Researcher: One arginine stands out on this target: it sits on a helix with other arginines close by, and the starting binder sets several side chains against it. The target is a DUF2849 domain-containing protein from a Rhodospirillaceae bacterium, and the binder is an 83-residue minibinder.

Target sequence: MSIRTSRIPAENTAQAITANRLSDGSVIYLTAKDNWSERIEDCQSAPDPQAAKVLLHQAQRHAANGHVVGPYLFKIEHENGTPVALGRREIIRTRGPSVGTDLKRPI

Starting binder: PSRAERARMLERRFARLRARARRPGLSLRTLRSLRRELSRLTAEFIAVTAGDSDSYERDTMLTWADDMGEFLDALIRLEAAAQ

Computed backbone of the complex, before any changes:
């Protein structure tokens, strides 16, 4: 048994797919219905690396068809059954750019 | 102007750049011009906000600048391949 390589991931940790919509650059997430949503709540979760590979392949087909750009895997966890992004960049992406809709927003 | 005022001016310029980048049908020349402008604005923002390196607001702006950069790079690749 290798202790160094056997670190157990957080039990609610999984992966999902995000990209940008080609038409307007919106942050989007691949769903279980093989379509895209701007809401991370709708994302398809991949609980292991093999499921993650399948999901990435699905997303790459969407990019080849010209609907999305830049699909990639990112880490999520589930809080009360709701997916939540891990990492500051991905958390910020779920919230959308508030500056683009309110130019008077102070710093 | 103060550093805070300059940062706010740069954030407004980022917002306008983002709005331009989201328009459909941009030519390769326009996409490349926007990408260069984005890089310049990002460098200015980093310099102006260097004293605020742990700020959530700074990280938020830099994240959206990076996201916009990735989007523009992808559009440039697609447009170049399509001619």
């Amino acid at each position: 048994m290798s202790i160094r390589t056997s670190r157990i991931p957080a039990e609610n940790t999984a992966q999902a797919i995000t990209a940008n919509r080609l038409s307007d650059g919106s942050v989007i997430y691949l769903t279980a219905k093989d379509n895209w949503s701007e809401r991370i709540e709708d994302c398809q979760s991949a609980p292991d690396p093999q499921a993650a590979k399948v999901l990435l392949h699905q997303a790459q087909r969407h990019a080849a068809n010209g609907h999305v750009v830049g699909p990639y895997l990112f880490k999520i966890e589930h809080e009360n059954g709701t997916p939540v992004a891990l990492g500051r960049r991905e958390i910020i992406r779920t919230r959308g750019p508030s500056v683009g809709t309110d130019l008077k927003r102070p710093i | 102007p103060s550093r805070a005022e300059r940062a706010r001016m740069l954030e407004r310029r980022f917002a306008r750049l983002r709005a331009r980048a989201r328009r459909p049908g941009l030519s390769l020349r326009t996409l490349r011009s926007l990408r260069r402008e984005l890089s310049r604005l990002t460098a200015e923002f980093i310099a102006v906000t260097a004293g605020d390196s742990d700020s959530y607001e700074r990280d938020t702006m830099l994240t959206w600048a990076d996201d916009m950069g990735e989007f523009l790079d992808a559009l440039i690749r697609l447009e170049a391949a399509a001619q």

Modeller: That arginine is the target's R89, with R88, R93 and R95 as its charged neighbours. Everything here, structures and binding outcomes alike, is computed from modelled complexes of the two chains; none of it is measured. In the starting model, binder helix 3 does most of the work. D66 and D67 form salt bridges with R89, D67 also reaches R93 and N20, and W64 lies over V27, I92, R93, G96 and P97. Binder helix 1 adds R22, paired with the target's D24, and R18, against P97.

Researcher: True or false: R8→Y with Y56→I is predicted to strengthen binding to the target. R8 on helix 1 has no lasting contact, while Y56 on helix 3 packs on I92 and hydrogen-bonds to R95.

Modeller: False; predicted binding is essentially unchanged, so the parent stays. Y8 now packs along L103, K104, R105 and P106, but I56 rests on R88 and cannot make the hydrogen bond to R95. Perhaps the gain and the loss offset each other.

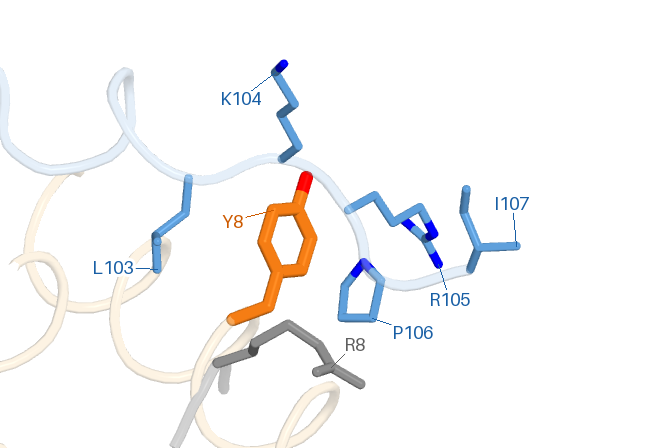
The R8→Y mutation, old side chain in gray and new one in orange, near target residues L103, K104, R105 and P106 in blue. Here and below, any dashes link polar atoms that lie close in one sampled model; only those that persist from model to model count as bonds in the text.

Researcher: Relative to the parent, would A4→F plus D66→H be expected to raise or lower binding? A4, on helix 1, touches nothing steadily; D66, on helix 3, has its salt bridge with R89.

Modeller: Lower it, most likely, and plainly so. The parent is kept. F4 finds no partner, and H66 keeps only a hydrogen bond to R89. Histidine lacks aspartate's negative charge, which may be why it suits an arginine less well here.

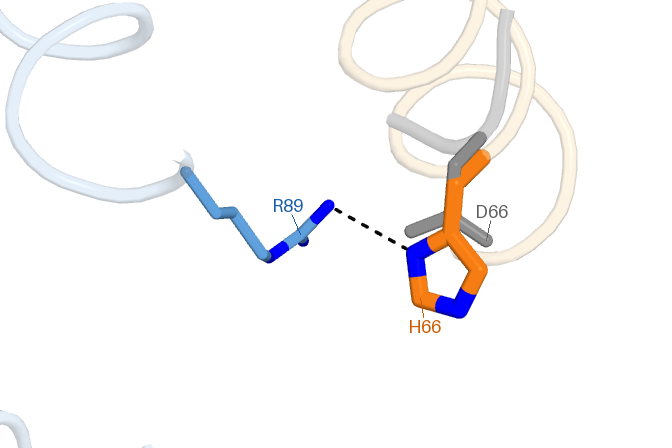
The D66→H mutation beside target residue R89.

Researcher: Is A15→G together with E70→K predicted to reduce how well the binder holds on? A15 on helix 1 only grazes V99, G100 and L103, and E70 on helix 3 only brushes R89.

Modeller: No, the predicted hold is unaffected, and the parent carries on. G15 loses even that light touch, and K70 puts a positive charge close to R89, which is positive too. Since both original contacts are slight, there may be little to lose.

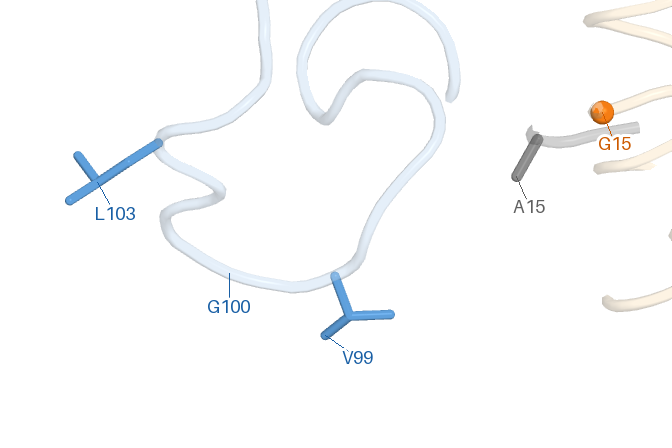
The A15→G mutation near target residues V99, G100 and L103.

Researcher: A4→F again, now with R12→L: good idea or bad idea for predicted binding? R12 is on helix 1 and makes slight contact with L103.

Modeller: Neither, really; binding is predicted to hold steady, and the parent is unchanged. F4 still touches nothing, and L12 merely skims G100. That bears on the earlier D66→H mutant: A4→F looks harmless in this pairing, so suspicion there leans towards the histidine, without proving it.

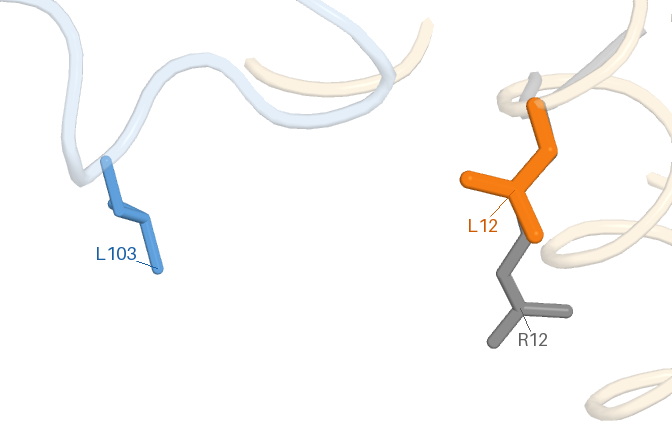
The R12→L mutation near target residue L103.

Researcher: True or false: R12→K with D59→Q is expected to strengthen binding. D59, on helix 3, packs on R88 and forms a salt bridge with it.

Modeller: False; the prediction is essentially no change, and the parent remains. K12 has no lasting contact. Q59 still packs on R88 and hydrogen-bonds to it, so a polar, uncharged side chain may be an adequate stand-in for the acid here.

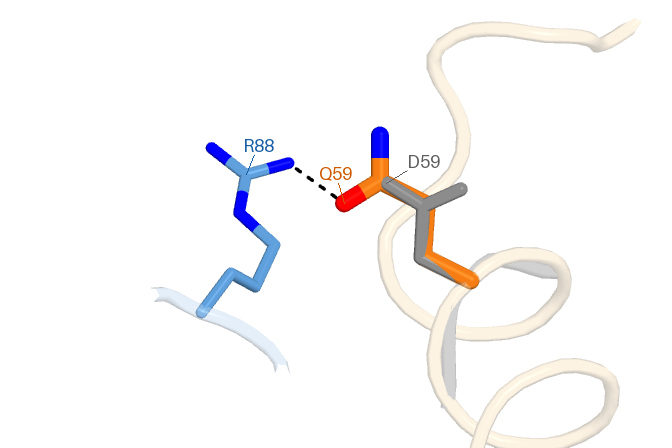
The D59→Q mutation beside target residue R88.

Researcher: Would R22→E and D67→T be predicted to raise or lower binding relative to the parent? R22, on helix 1, packs on D24, pairs with its charge and hydrogen-bonds to its backbone. D67, on helix 3, bonds to N20 and bridges R89 and R93.

Modeller: Lower it, most likely, and by a large margin, so the parent is retained. E22 only grazes S23 and D24, and T67 keeps just a hydrogen bond to R93. The whole binder shifts, with E70 now bridging R89 and L75 packing on L22. Both mutations remove charge pairing, a likely reason for the predicted drop, but the pair cannot say which matters more.

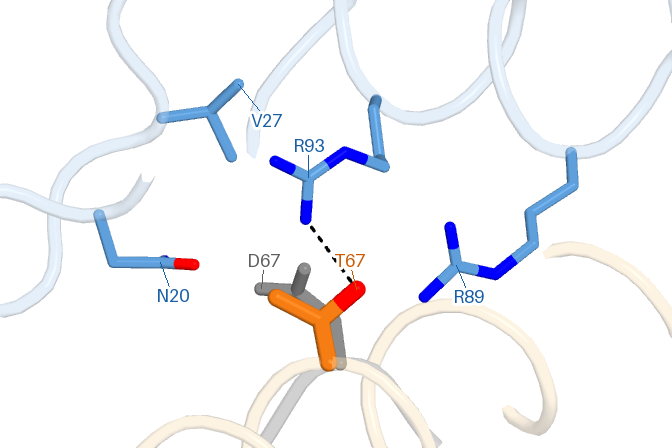
The D67→T mutation near target residues N20, V27, R89 and R93.

Researcher: Is R22→E combined with D59→T expected to reduce the hold? The parent has R22 on D24 and D59 on R88.

Modeller: Yes, the hold is predicted to fall sharply, and the parent stands. Neither new side chain settles into a position the model can be sure of, so its contacts can't be read. Glutamate facing D24 sets like charges together, which probably contributes.

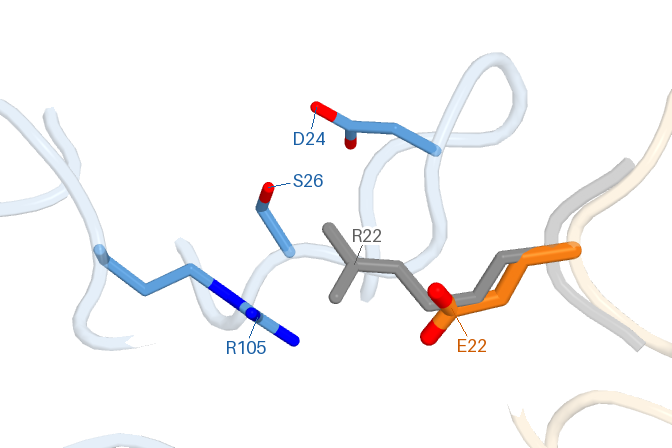
The R22→E mutation near target residues D24, S26 and R105.

Researcher: Good idea or bad idea for predicted binding: A4→T with L75→F? A4 is still without a contact, and L75, near the end of helix 3, lightly touches L22.

Modeller: Bad idea; predicted binding drops a long way, and the parent is kept. T4 touches nothing, yet F75 packs on L22 more fully than the leucine did. The contacts don't explain the loss.

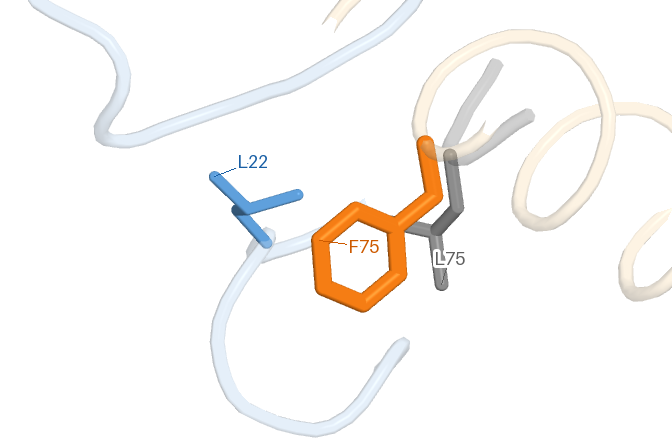
The L75→F mutation beside target residue L22.

Researcher: True or false: E44→Q with W64→Y is predicted to strengthen binding. E44 is on helix 2, away from the target. W64, on helix 3, covers V27, I92, R93, G96 and P97.

Modeller: False; binding is predicted to get weaker, a plain loss, so the parent holds its place. Q44 stays out of contact. Y64 keeps I92, G96 and P97 and adds a hydrogen bond to the backbone of G96, but no longer packs on V27 or R93. The smaller ring covers less, which may be part of the cost.

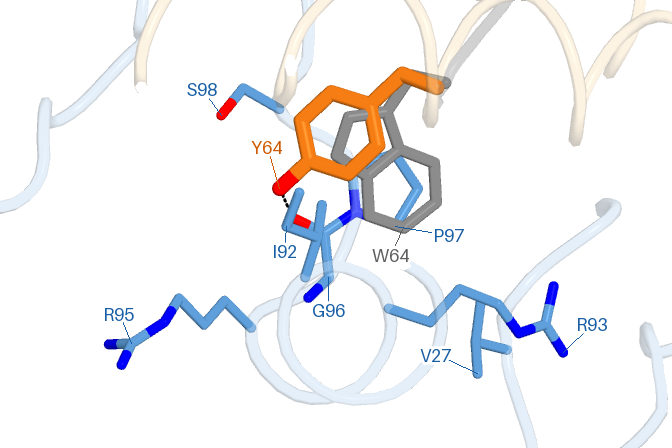
The W64→Y mutation near target residues V27, I92, R93, G96 and P97.

Researcher: Would R8→Q plus L75→Q be expected to raise or lower binding? R8 has no steady partner, and L75 has that light touch on L22.

Modeller: Lower it, most likely, and heavily; the parent is unchanged. Q8 remains idle, while Q75 hydrogen-bonds to the backbone of L22. The binder shifts: L78 moves onto L22, but F71 comes off V69. Swapping a greasy side chain for a polar one beside a leucine is a plausible cause.

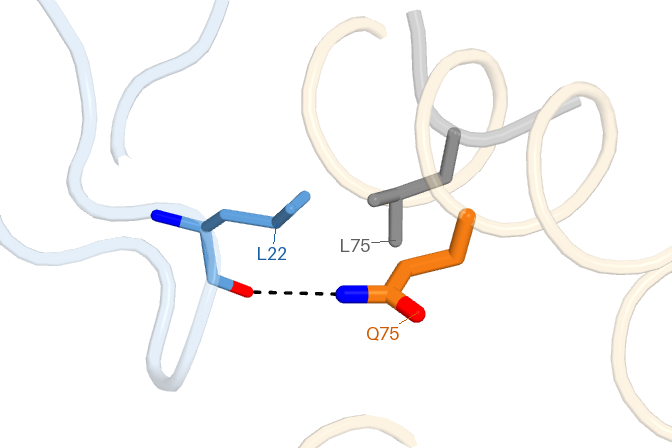
The L75→Q mutation beside target residue L22.

Researcher: Is R18→E with D66→L predicted to reduce how firmly the binder holds? R18, on helix 1, packs on P97, and D66 bridges R89.

Modeller: Yes, the hold is predicted to be much reduced, and the parent stays. E18 packs on S98 and hydrogen-bonds to the backbone of V99, while L66 has no steady contact. E70 picks up a salt bridge with R89, but R22 loses its own with D24. That lost charge pair may account for some of the fall; the two mutations can't be separated.

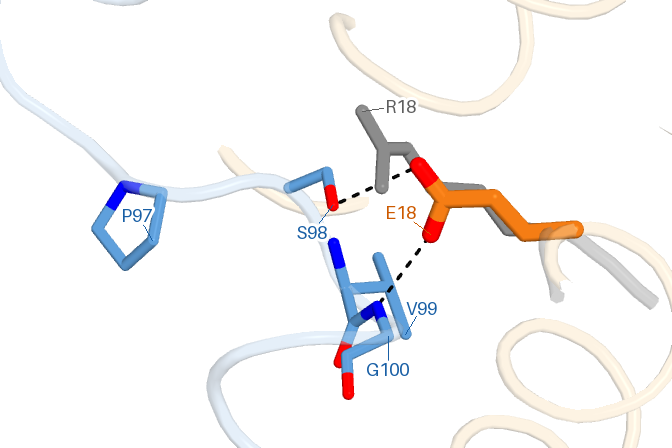
The R18→E mutation near target residues P97, S98, V99 and G100.

Researcher: D67→E with A74→M: good or bad for predicted binding? D67 holds N20, R89 and R93, and A74, further along helix 3, packs on V69.

Modeller: Bad; binding is predicted to drop far, so the parent is kept. E67 keeps its charge but bridges only R93, losing N20 and R89. M74 still packs on V69, the binder shifts, and R18 leaves P97. Glutamate's extra length may not suit this spot, though the bulkier methionine could share the blame.

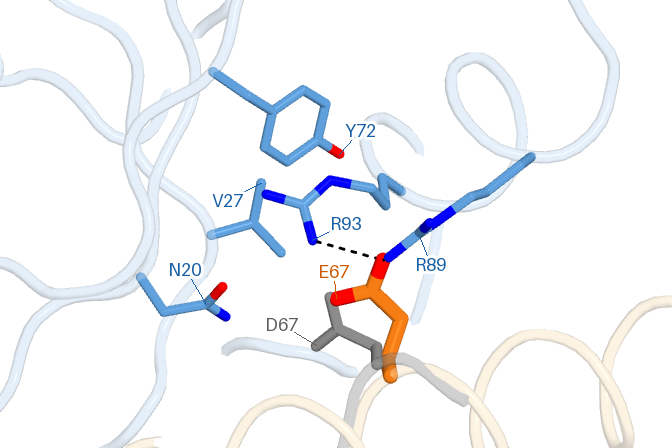
The D67→E mutation near target residues N20, V27, R89 and R93.

Researcher: True or false: E37→Q with D66→S is expected to strengthen binding. E37, on helix 2, is out of contact, and D66 bridges R89.

Modeller: True, binding is predicted to improve, and this mutant becomes the parent. Q37 still touches nothing. S66 hydrogen-bonds to R89, E70 now forms a salt bridge with that same arginine, and E11 packs on V99. The small serine may leave room for E70 to serve R89, but the two mutations came together.

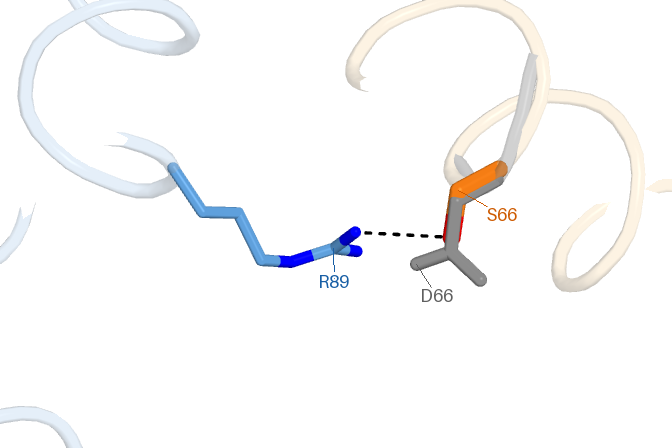
The D66→S mutation beside target residue R89.

Researcher: On this new parent, would T63→V and F71→W be predicted to raise or lower binding? Both are on helix 3. T63 packs on R89 and I92; F71 packs on L22, G25 and V69.

Modeller: Raise it, most likely, by a clear step, and this mutant is the new parent. V63 keeps the same neighbours. W71 packs on D24 and G25 and hydrogen-bonds to the backbone of L22, while L75 and L78 both pack on L22. S66 gives up its bond to R89. Tryptophan offers a broad ring plus a polar group, a likely help, though T63→V may contribute too.

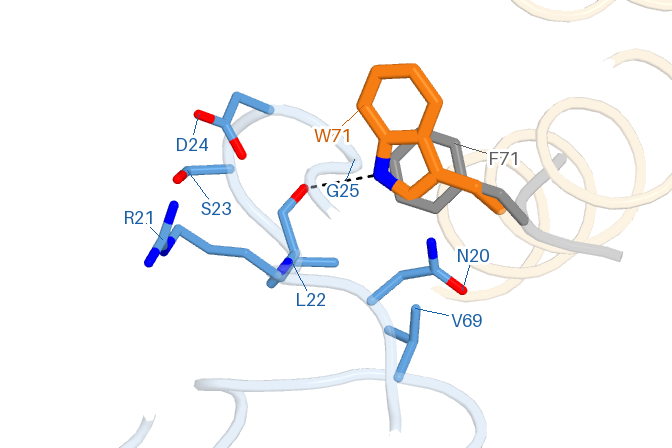
The F71→W mutation near target residues N20, L22, D24, G25 and V69.

Researcher: Is D54→E with W64→H expected to reduce the hold? D54, in a loop, barely meets R88; W64 still covers V27, I92, R93, G96 and P97.

Modeller: No, the hold is predicted to be unaffected, and the parent stays. E54 is no closer to R88. H64 keeps I92, G96 and P97 and hydrogen-bonds to the backbone of G96. Those are the contacts Y64 had, yet the tyrosine mutant fared worse. The contacts don't explain the difference; the parent and the partner mutation differ as well.

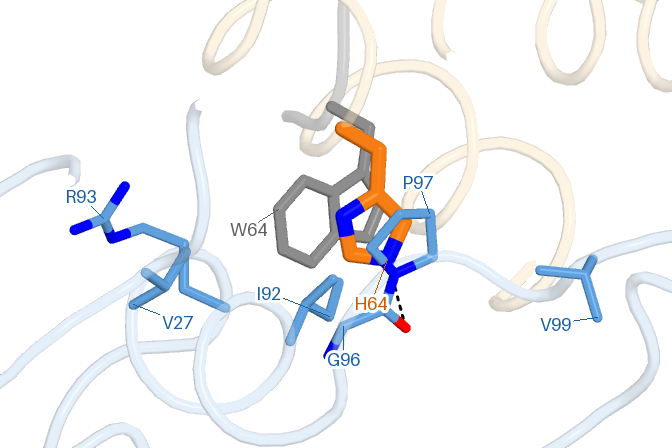
The W64→H mutation near target residues V27, I92, R93, G96 and P97.

Researcher: Good idea or bad idea for predicted binding: A15→G with D67→L? In this parent A15 packs on G100, and D67 keeps its links to N20, R89 and R93.

Modeller: Bad idea; predicted binding falls steeply, and the parent is retained. G15 just brushes V99 and G100. L67 packs on R93 but can offer it no charge. R22 loses its salt bridge with D24, and W64 comes away from I92 and R93. Leucine cannot pair with arginines, the likelier cause given that A15→G passed quietly in its earlier pairing.

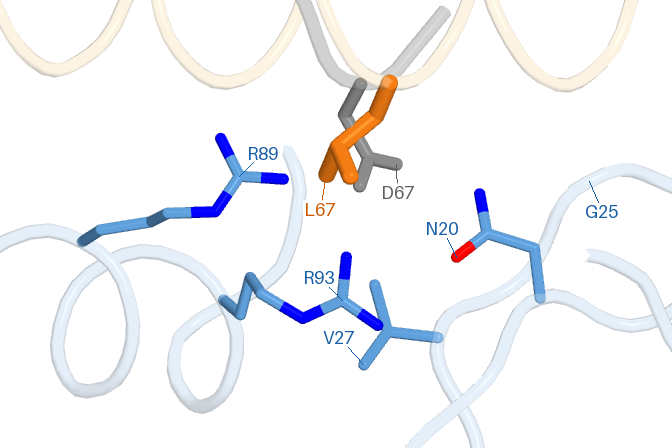
The D67→L mutation near target residues N20, G25, V27, R89 and R93.

Researcher: True or false: Y56→F with T60→I is predicted to strengthen binding. Y56 packs on I92 and bonds to R95; T60, one turn along helix 3, also packs on I92.

Modeller: False; binding is predicted to be essentially unchanged, and the parent continues. F56 packs on R88 and I92 without the bond to R95, and I60 stays on I92. Greasy packing appears to be enough here, in line with the earlier Y56→I mutant.

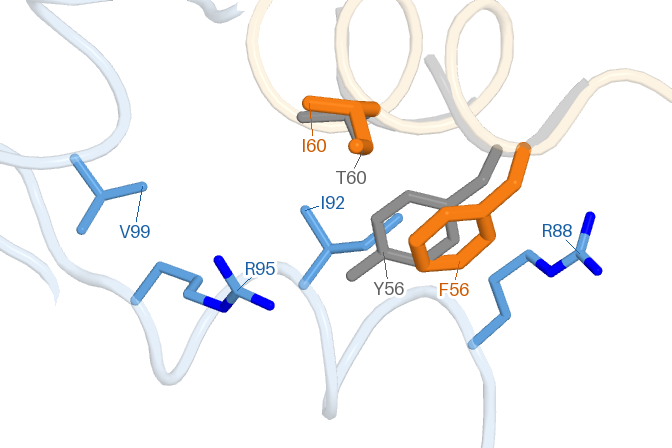
The Y56→F and T60→I mutations near target residues R88, I92, R95 and V99.

Researcher: Would E11→D and M61→F be expected to raise or lower binding? E11 on helix 1 and M61 on helix 3 both pack on V99.

Modeller: Neither; predicted binding stays the same, and the parent is unchanged. D11 and F61 both lose their steady hold on V99. That contact may therefore add little.

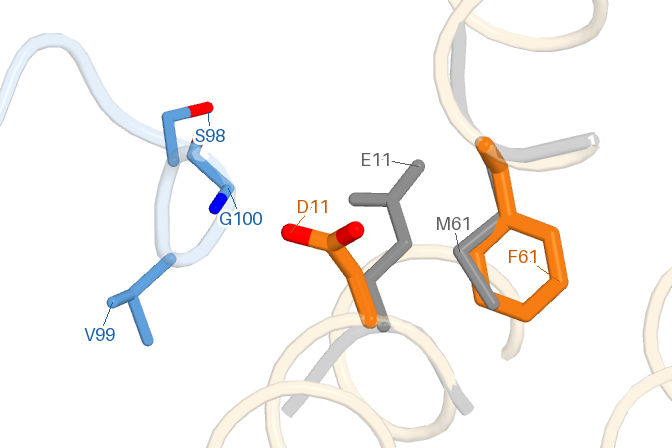
The E11→D and M61→F mutations near target residues S98, V99 and G100.

Researcher: Is T60→L with D67→T predicted to reduce the hold? T60 packs on I92, and D67 serves N20, R89 and R93.

Modeller: Yes, the hold is predicted to weaken plainly, so the parent stays. L60 still packs on I92, and S66 regains its bond to R89, but T67 keeps only a hydrogen bond to R93. The missing negative charge is the likelier culprit, though L60 is not cleared.

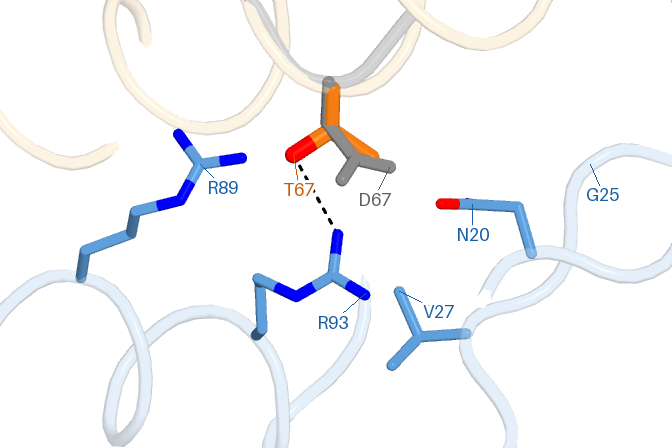
The D67→T mutation near target residues N20, G25, V27, R89 and R93.

Researcher: Which design comes out best overall?

Modeller: The mutant that brought in T63→V and F71→W on top of E37→Q and D66→S. It is predicted to bind better than the starting design.

Best design: PSRAERARMLERRFARLRARARRPGLSLRTLRSLRRQLSRLTAEFIAVTAGDSDSYERDTMLVWASDMGEWLDALIRLEAAAQ

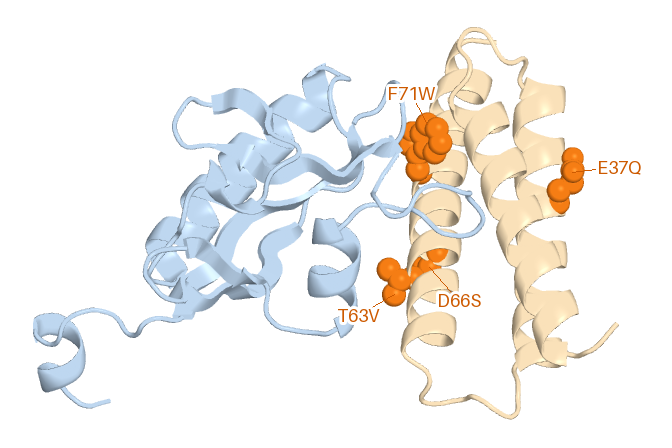
The whole final complex, target in pale blue and binder in pale orange, with the side chains that differ from the start as orange spheres.

Researcher: So what does this target want from a binder?

Modeller: First, the predictions favor an aspartate at binder position 67, facing the target's N20, R89 and R93. Threonine, glutamate and leucine there all came with predicted losses, though always beside a second mutation. Second, they favor a positive side chain at 22 for the target's D24; both mutants with glutamate there fell far. Keeping R18 is prudent too, though its one test was shared with D66→L.

R89 needs an acid nearby, but not necessarily at 66. Serine there sits in the better design, with E70 making the salt bridge, while histidine and leucine appear in mutants predicted to be weaker. Around L22 and G25, the favored pattern is tryptophan at 71 with leucines at 75 and 78. Both changes tried at 75 came with large predicted losses, even the phenylalanine that packed well, so a fuller contact is no guarantee.

Position 64 is less settled: tryptophan makes the broadest contact, tyrosine came with a predicted loss, and histidine held level in the later parent. Positions 56 and 59 look more forgiving, since 56 accepts greasy side chains and 59 accepts glutamine.

What to avoid is an acid facing D24, or the loss of the negative charge between R89 and R93. Most of these mutations were tested only in pairs, so the next useful step is to test them singly, and only experiment can show whether any of these designs binds.